# Mutating a nanobody against YjcQ

The target is the YjcQ protein from Eubacteriales: MLTKEAKTVLYQLYKEYLVRRDGNVSRSRAKCFSSAESIHASLFPDWSLEDVEDVLRELGRNGFLDNSYADDTIYDCSLSDVAIVKMENQKKETLLTVADFISKFIP

The starting nanobody, numbered sequentially along its chain: QVQLQESGGGLVQPGGSLRLSCAASGFTISYYFMYWVRQAPEKGLEWVSTIDWYTGATYYKDSVKGRFTVSRDNAKNTLYLQMNSLKPEDAAQYYCARNNFTDDGRTKLGYRGQGTQVTVSS

Computed backbone of the complex, before any changes:
Amino acid sequence: MLTKEAKTVLYQLYKEYLVRRDGNVSRSRAKCFSSAESIHASLFPDWSLEDVEDVLRELGRNGFLDNSYADDTIYDCSLSDVAIVKMENQKKETLLTVADFISKFIP
Amino acid sequence: QVQLQESGGGLVQPGGSLRLSCAASGFTISYYFMYWVRQAPEKGLEWVSTIDWYTGATYYKDSVKGRFTVSRDNAKNTLYLQMNSLKPEDAAQYYCARNNFTDDGRTKLGYRGQGTQVTVSS
């Protein structure tokens, strides 16, 4: 079970992964996001770095990220296969929901 | 064969500057996350800076922001770290590193050089 903050971070990392995949970047390259400070600066600048690191550690403990550490900081992290599969299922459900909504209001 | 060779370290006074170089061979640096990390005596590796292969954006540990600049020269396949306003706490062995884009769970710092020593003395 993930906190709301952890779900938010996971979703944003998956969106960035998809942007890269649409740009023809290989799966192994697209899932890697480097350090917690880079994720903080690029994706969550309004959060404290400590909160970003705490959430990345939570995602790591739950098997959604593969984290590498240097002196208490995450210097490299990537989406796990479990995370990609889970988010693929959520993306499929979101697309079906949007299509269903459109069909009800646009005859 | 992937190799990284750091150079440019030395002894400087507080407030001084150094420019570190990292010559890479066996791979193209613009295709990888490239990092600077450092290690002081009796301490673990500390992340210092990243240059993002995909966007070219640069990121820094808070304690070095505004003082350090990472860059690369793709024609020379060389990564640089310009270090200004050096402080005693910056003294360390500095390494450049390349991430490892593998799915097999290997360490992401699979490749780094021997390092170059930076000493800051008053």

Every structure and binding outcome described here is a computational prediction, with no measurement behind it.

## 1. L109->F

The CDR3 mutation L109->F is predicted to destabilize the complex. In the starting design, L109 rests against target Y75. The variant cannot be placed on the target with confidence, so its contacts are unknown, but a broad, rigid ring may fit poorly where leucine sits. The starting design remains the incumbent.

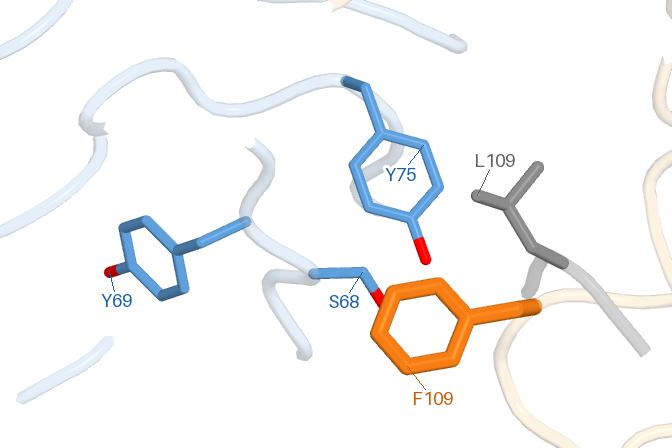
L109->F overlaid on the earlier pose, with the old side chain in gray, the new one in orange, and target S68, Y69 and Y75 in blue. Only one of the repeated predictions is pictured each time, with dashes for its possible hydrogen bonds; the text counts only contacts that most of the models share.

## 2. F33->Y and T107->G

Together, F33->Y in CDR1 and T107->G in CDR3 are predicted to stabilize the complex. The binder's ring at 33 still lies against target C32, F33 and S34, and its new hydroxyl allows hydrogen bonds to target R20 and the backbone of C32. Binder K108 also gains a salt bridge with target D76.

Position 107 has no steady contact before or after, but glycine could change how the loop bends, so neither mutation can take sole credit. Both are carried forward.

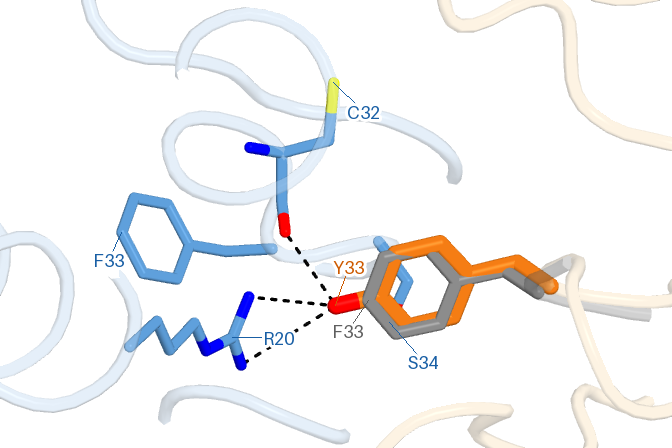
Binder F33->Y beside target R20, C32, F33 and S34.

## 3. K108->S

K108->S in CDR3 is predicted to destabilize the complex severely. The incumbent's lysine reaches across target S68, Y75 and D76, pairing its positive charge with D76. The serine variant yields no reliable binding geometry, plausibly because serine has neither that reach nor that charge. Lysine stays.

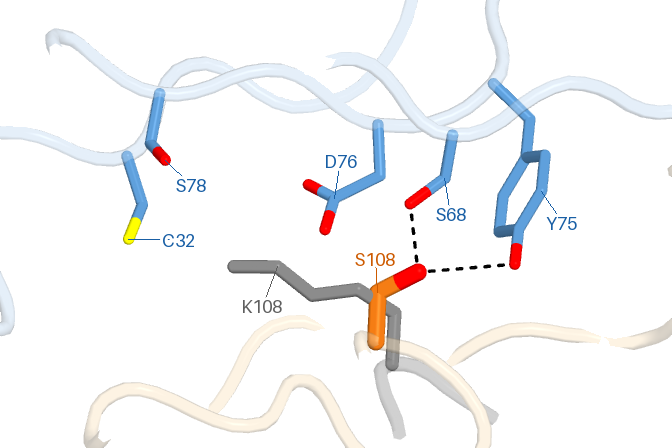
K108->S with target S68, Y75, D76 and S78.

## 4. Y32->Q and Y35->M

A large destabilization is predicted for the CDR1 pair Y32->Q and Y35->M. Binder Y32 only grazes target R29, whereas Y35 leans on target Y75 and hydrogen bonds to D76. Methionine cannot replace that hydroxyl, which makes position 35 the likelier cause. However, the variant's placement is uncertain and the mutations are not separated. Neither is kept.

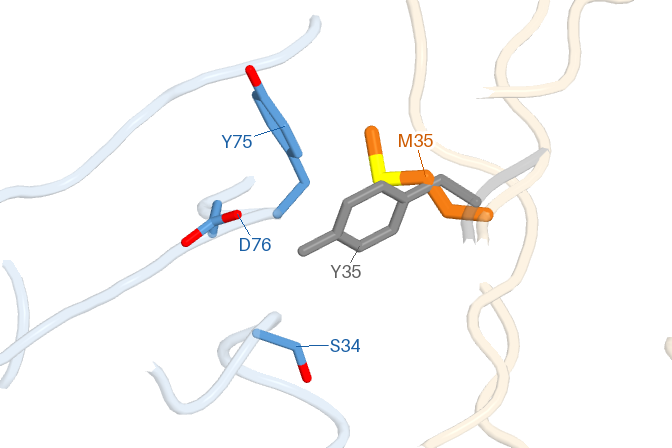
Y35->M overlaid on the earlier pose, near target S34, Y75 and D76.

## 5. Y54->D and F101->L

Combining Y54->D in CDR2 with F101->L in CDR3 is predicted to destabilize the complex greatly. In the incumbent, Y54 covers target R20 and V25, while F101 nestles against target S28, R29 and C32. Aromatic faces suit such surfaces, since they can lie along arginine side chains as well as nonpolar ones. The variant gives up both rings and has no dependable pose, leaving each mutation's share unclear. The incumbent stands.

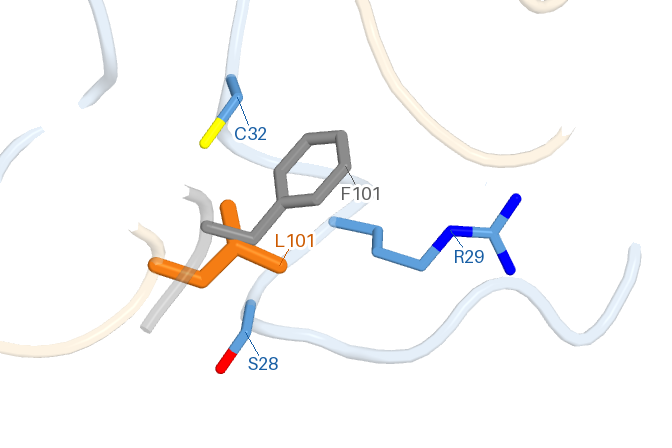
F101->L next to target S28, R29 and C32.

## 6. L109->M

The CDR3 mutation L109->M is predicted to stabilize the complex. Methionine touches target Y75 just as leucine does. Elsewhere, binder Y54 loses target V25, and K108 loses both its contact with target Y75 and its salt bridge to D76, so the contacts do not explain the gain. One possibility is that a flexible, unbranched chain adapts to Y75 better than branched leucine or rigid phenylalanine. M109 joins the incumbent.

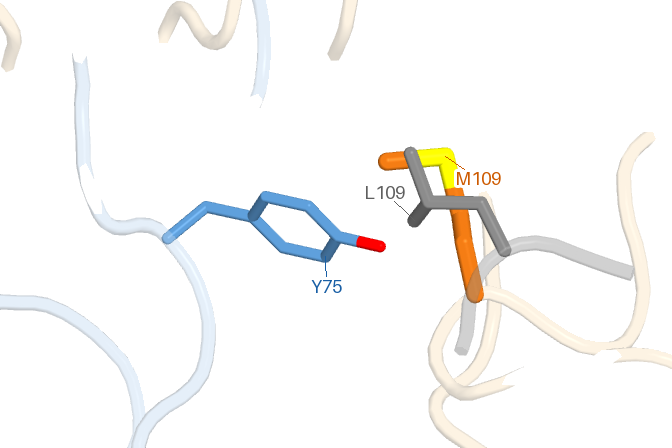
L109->M against target Y75.

## 7. K108->P

With K108->P, the prediction is a sharply destabilized complex. The CDR3 lysine now lies along target S68 and D76 and hydrogen bonds to S78. Proline touches target S68 and Y75 but gives up D76 and S78, and it also constrains the backbone. Taken with the serine result, this suggests that the site favors a long side chain with a charged, hydrogen-bonding tip. K108 is retained.

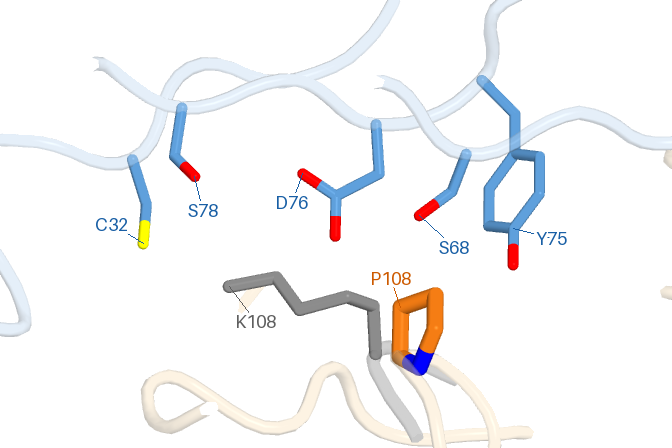
K108->P among target S68, Y75, D76 and S78.

## 8. N99->H

N99->H in CDR3 is predicted to destabilize the complex. Asparagine scarcely reaches target D76, while histidine hydrogen bonds to it and also meets target C32. Meanwhile, binder F101 loses its contact with target S28. The larger residue may disturb the neighboring part of the loop, a reminder that added contacts need not improve the whole interface. The incumbent keeps N99.

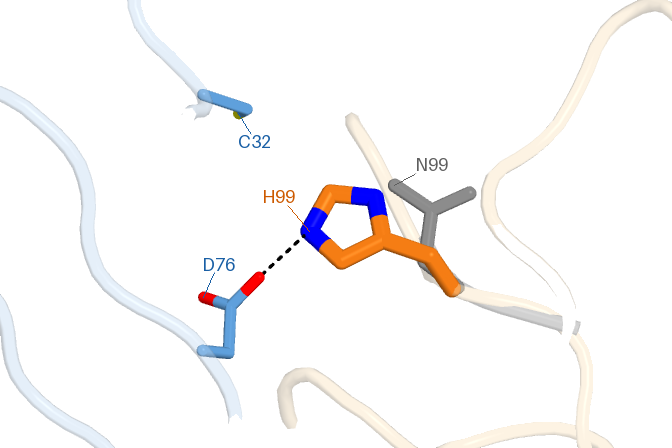
N99->H near target C32 and D76.

## 9. F101->E

Strong destabilization is predicted for F101->E in CDR3. Phenylalanine spans target S28, R29 and C32, but glutamate retains only S28 and forms no salt bridge with R29. Binder Y31 and Y32 gain contact with target R29, and Y35 with D76, while binder W47, Y59 and K108 lose contact with target S35, A41 and D76, respectively. Despite its arginine, this patch appears to prefer a broad nonpolar face to an opposite charge. F101 stays.

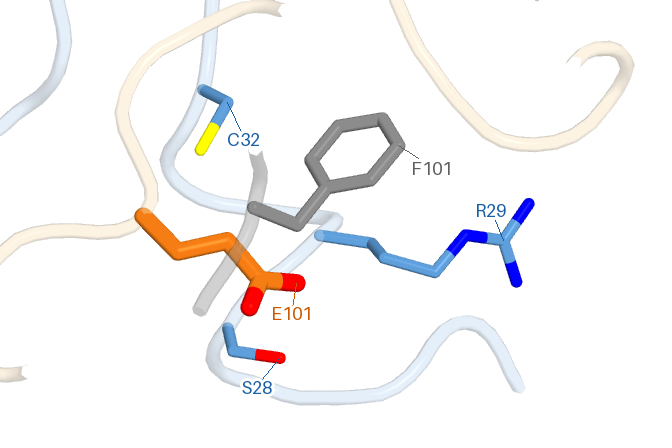
F101->E with target S28, R29 and C32.

## 10. W53->F

The CDR2 mutation W53->F is predicted to destabilize the complex. Tryptophan sits against target V25, whereas phenylalanine meets R29 instead. Binder Y54 picks up V25 and binder K61 forms a salt bridge with target D71, but W47 and K108 lose their contacts with target S35 and D76. The larger ring may help seat the nanobody as a whole. W53 remains.

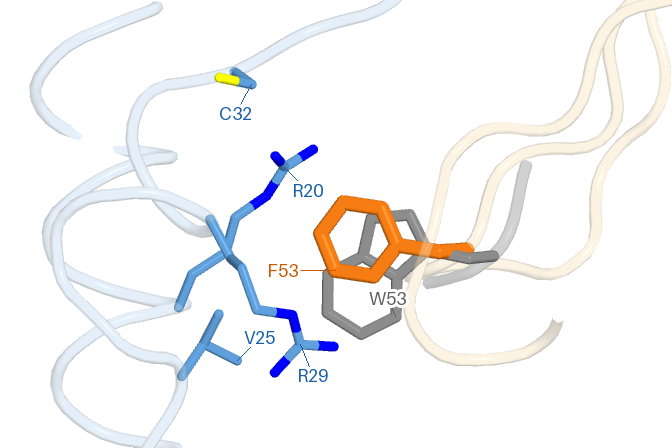
W53->F amid target R20, V25, R29 and C32.

## 11. Y31->E

Y31->E in CDR1 is predicted to stabilize the complex. Both residues make a backbone hydrogen bond to target R29, and the variant also restores the contact between binder Y54 and target V25. A negative charge near R29 may be favorable, although no salt bridge appears. Unlike F101, the replaced ring has no steady packing role, so there is probably less to lose. E31 is carried forward.

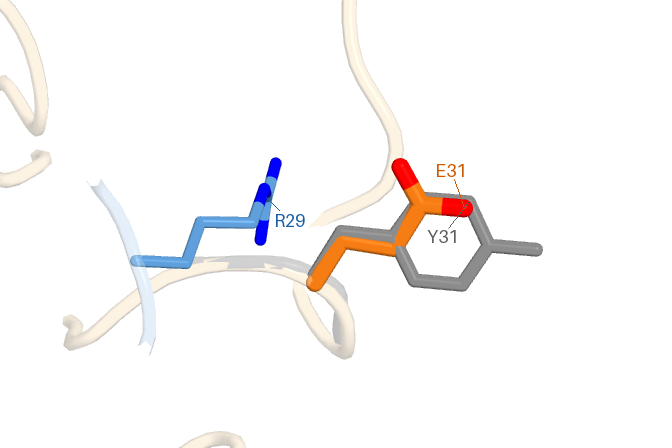
Y31->E beside target R29.

## 12. T50->D and T102->G

Stabilization is predicted when T50->D in CDR2 accompanies T102->G in CDR3. T50 only brushes target S34, while aspartate hydrogen bonds to S34 and S35, its carboxylate being a natural acceptor for serine hydroxyls. Binder Y35 also settles against target S34.

At 102, a marginal contact with target S28 gives way to no steady contact. The new hydrogen bonds are the more visible explanation, but an effect of glycine on the loop cannot be excluded. Both mutations enter the incumbent.

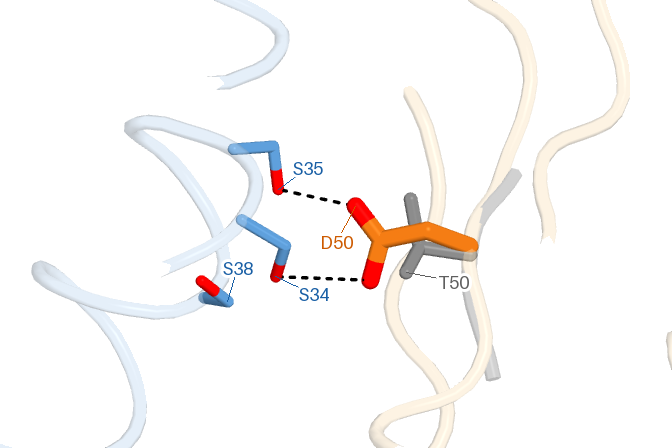
T50->D with target S34, S35 and S38.

## 13. Y54->K

Y54->K in CDR2 is predicted to destabilize the complex. Tyrosine lies over target R20 and V25, whereas lysine makes only glancing contact with V25. Binder Y35 also loses its hydrogen bond to target D76. Lysine offers no flat surface and brings a positive charge toward R20, either of which could account for the result. The incumbent keeps Y54.

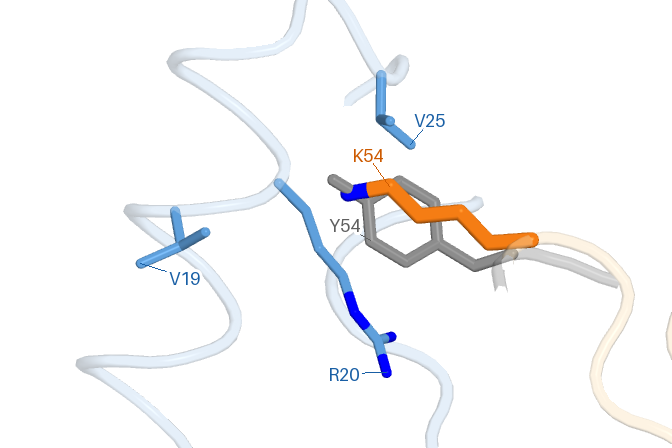
Y54->K near target V19, R20 and V25.

## 14. Y33->F

The CDR1 reversion Y33->F is predicted to leave the stability of the complex essentially unchanged. The ring still contacts target C32, F33 and S34, but the hydrogen bonds to R20 and the C32 backbone disappear. Binder D52 gains a salt bridge with target R20, which may compensate. The hydroxyl thus seems dispensable in this background, a reason for caution about crediting it in trial 2. The incumbent retains Y33.

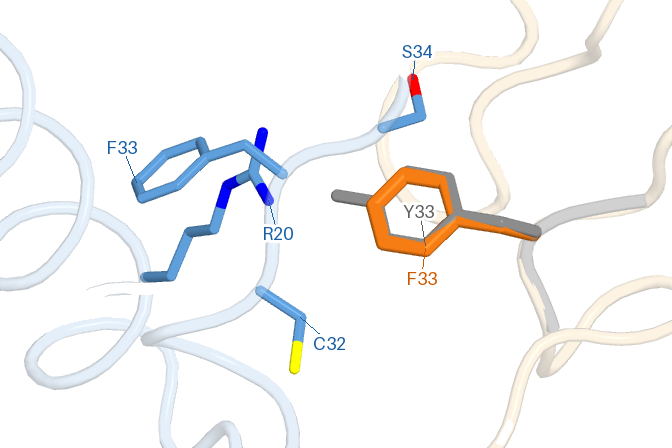
Binder Y33->F alongside target R20, C32, F33 and S34.

## 15. D50->T and M109->L

The paired reversions D50->T and M109->L are predicted to destabilize the complex markedly. In CDR2, threonine only skims target S34 and S35, where aspartate forms hydrogen bonds. In CDR3, leucine still touches target Y75 but lacks the backbone hydrogen bond to it that M109 makes in the incumbent. G102 is present throughout, so it cannot sustain the gains alone, though the two reversions' separate costs are unknown. D50 and M109 stay.

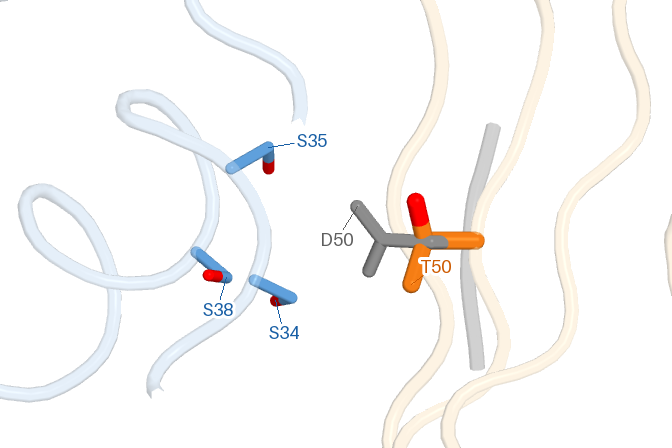
D50->T next to target S34, S35 and S38.

## 16. Y33->H and Y35->L

Y33->H with Y35->L, both in CDR1, is predicted to destabilize the complex heavily. Histidine keeps only target S34, losing R20, C32 and F33. Leucine keeps target Y75 but loses S34 and D76, including the hydrogen bond. New interactions from binder W53 to target R29 and from N99 to D76 do not make up the difference. Both trials that replace Y35 fare badly, which suggests that it matters, although neither changes it alone. The incumbent is unchanged.

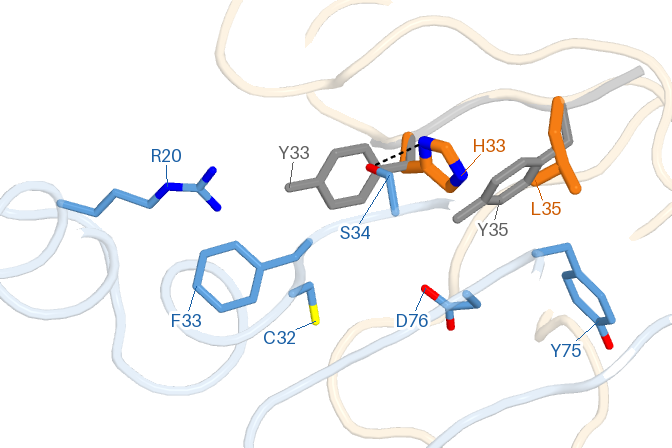
Y33->H and Y35->L with target R20, C32, F33, S34, Y75 and D76.

## The resulting design

The best design is the one from trial 12, carrying Y31->E, F33->Y, T50->D, T102->G, T107->G and L109->M. It is predicted to form a far more stable complex than the starting nanobody.

Its sequence is: QVQLQESGGGLVQPGGSLRLSCAASGFTISEYYMYWVRQAPEKGLEWVSDIDWYTGATYYKDSVKGRFTVSRDNAKNTLYLQMNSLKPEDAAQYYCARNNFGDDGRGKMGYRGQGTQVTVSS

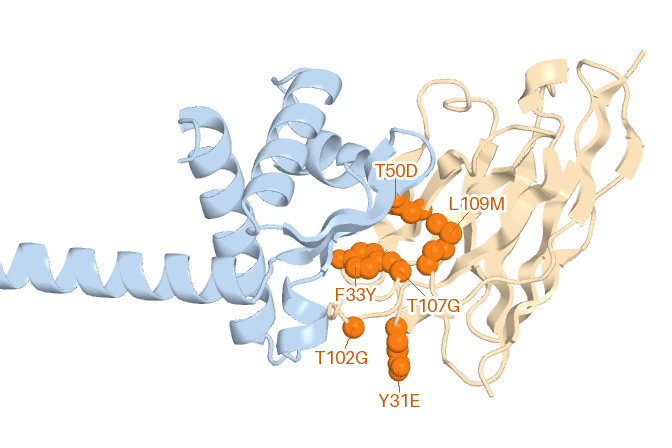
The whole final complex, with the target in pale blue, the binder in pale orange, and side chains that differ from the start as orange spheres.

## What YjcQ wants from a binder

The predictions favor aromatic side chains over the target surface formed by R20, V25, S28, R29 and C32 through S34. On the binder, that means tryptophan at 53, tyrosine at 54, phenylalanine at 101, and either tyrosine or phenylalanine at 33.

Around target Y75, D76 and S78, they favor a long lysine at 108, a flexible methionine at 109 and probably a hydrogen-bonding tyrosine at 35. Acidic residues appear to suit binder position 31, near target R29, and position 50, facing target S34 and S35, though the evidence for D50 comes only from paired mutations. The glycines at 102 and 107 are never tested alone.

Other binder residues contribute to the modelled interface without being varied. Framework L45 pairs its backbone with that of target D71, W47 lies against target S35, E37, T73 and Y75, and K65 forms a salt bridge with target E37. In CDR2, Y59 covers target E37, S38 and A41.

The predictions argue against serine or proline at 108, phenylalanine at 109, histidine at 99 and a smaller ring at 53. They also disfavor trading the well-seated rings at 54 and 101 for charged side chains, even when an opposite charge lies nearby on the target.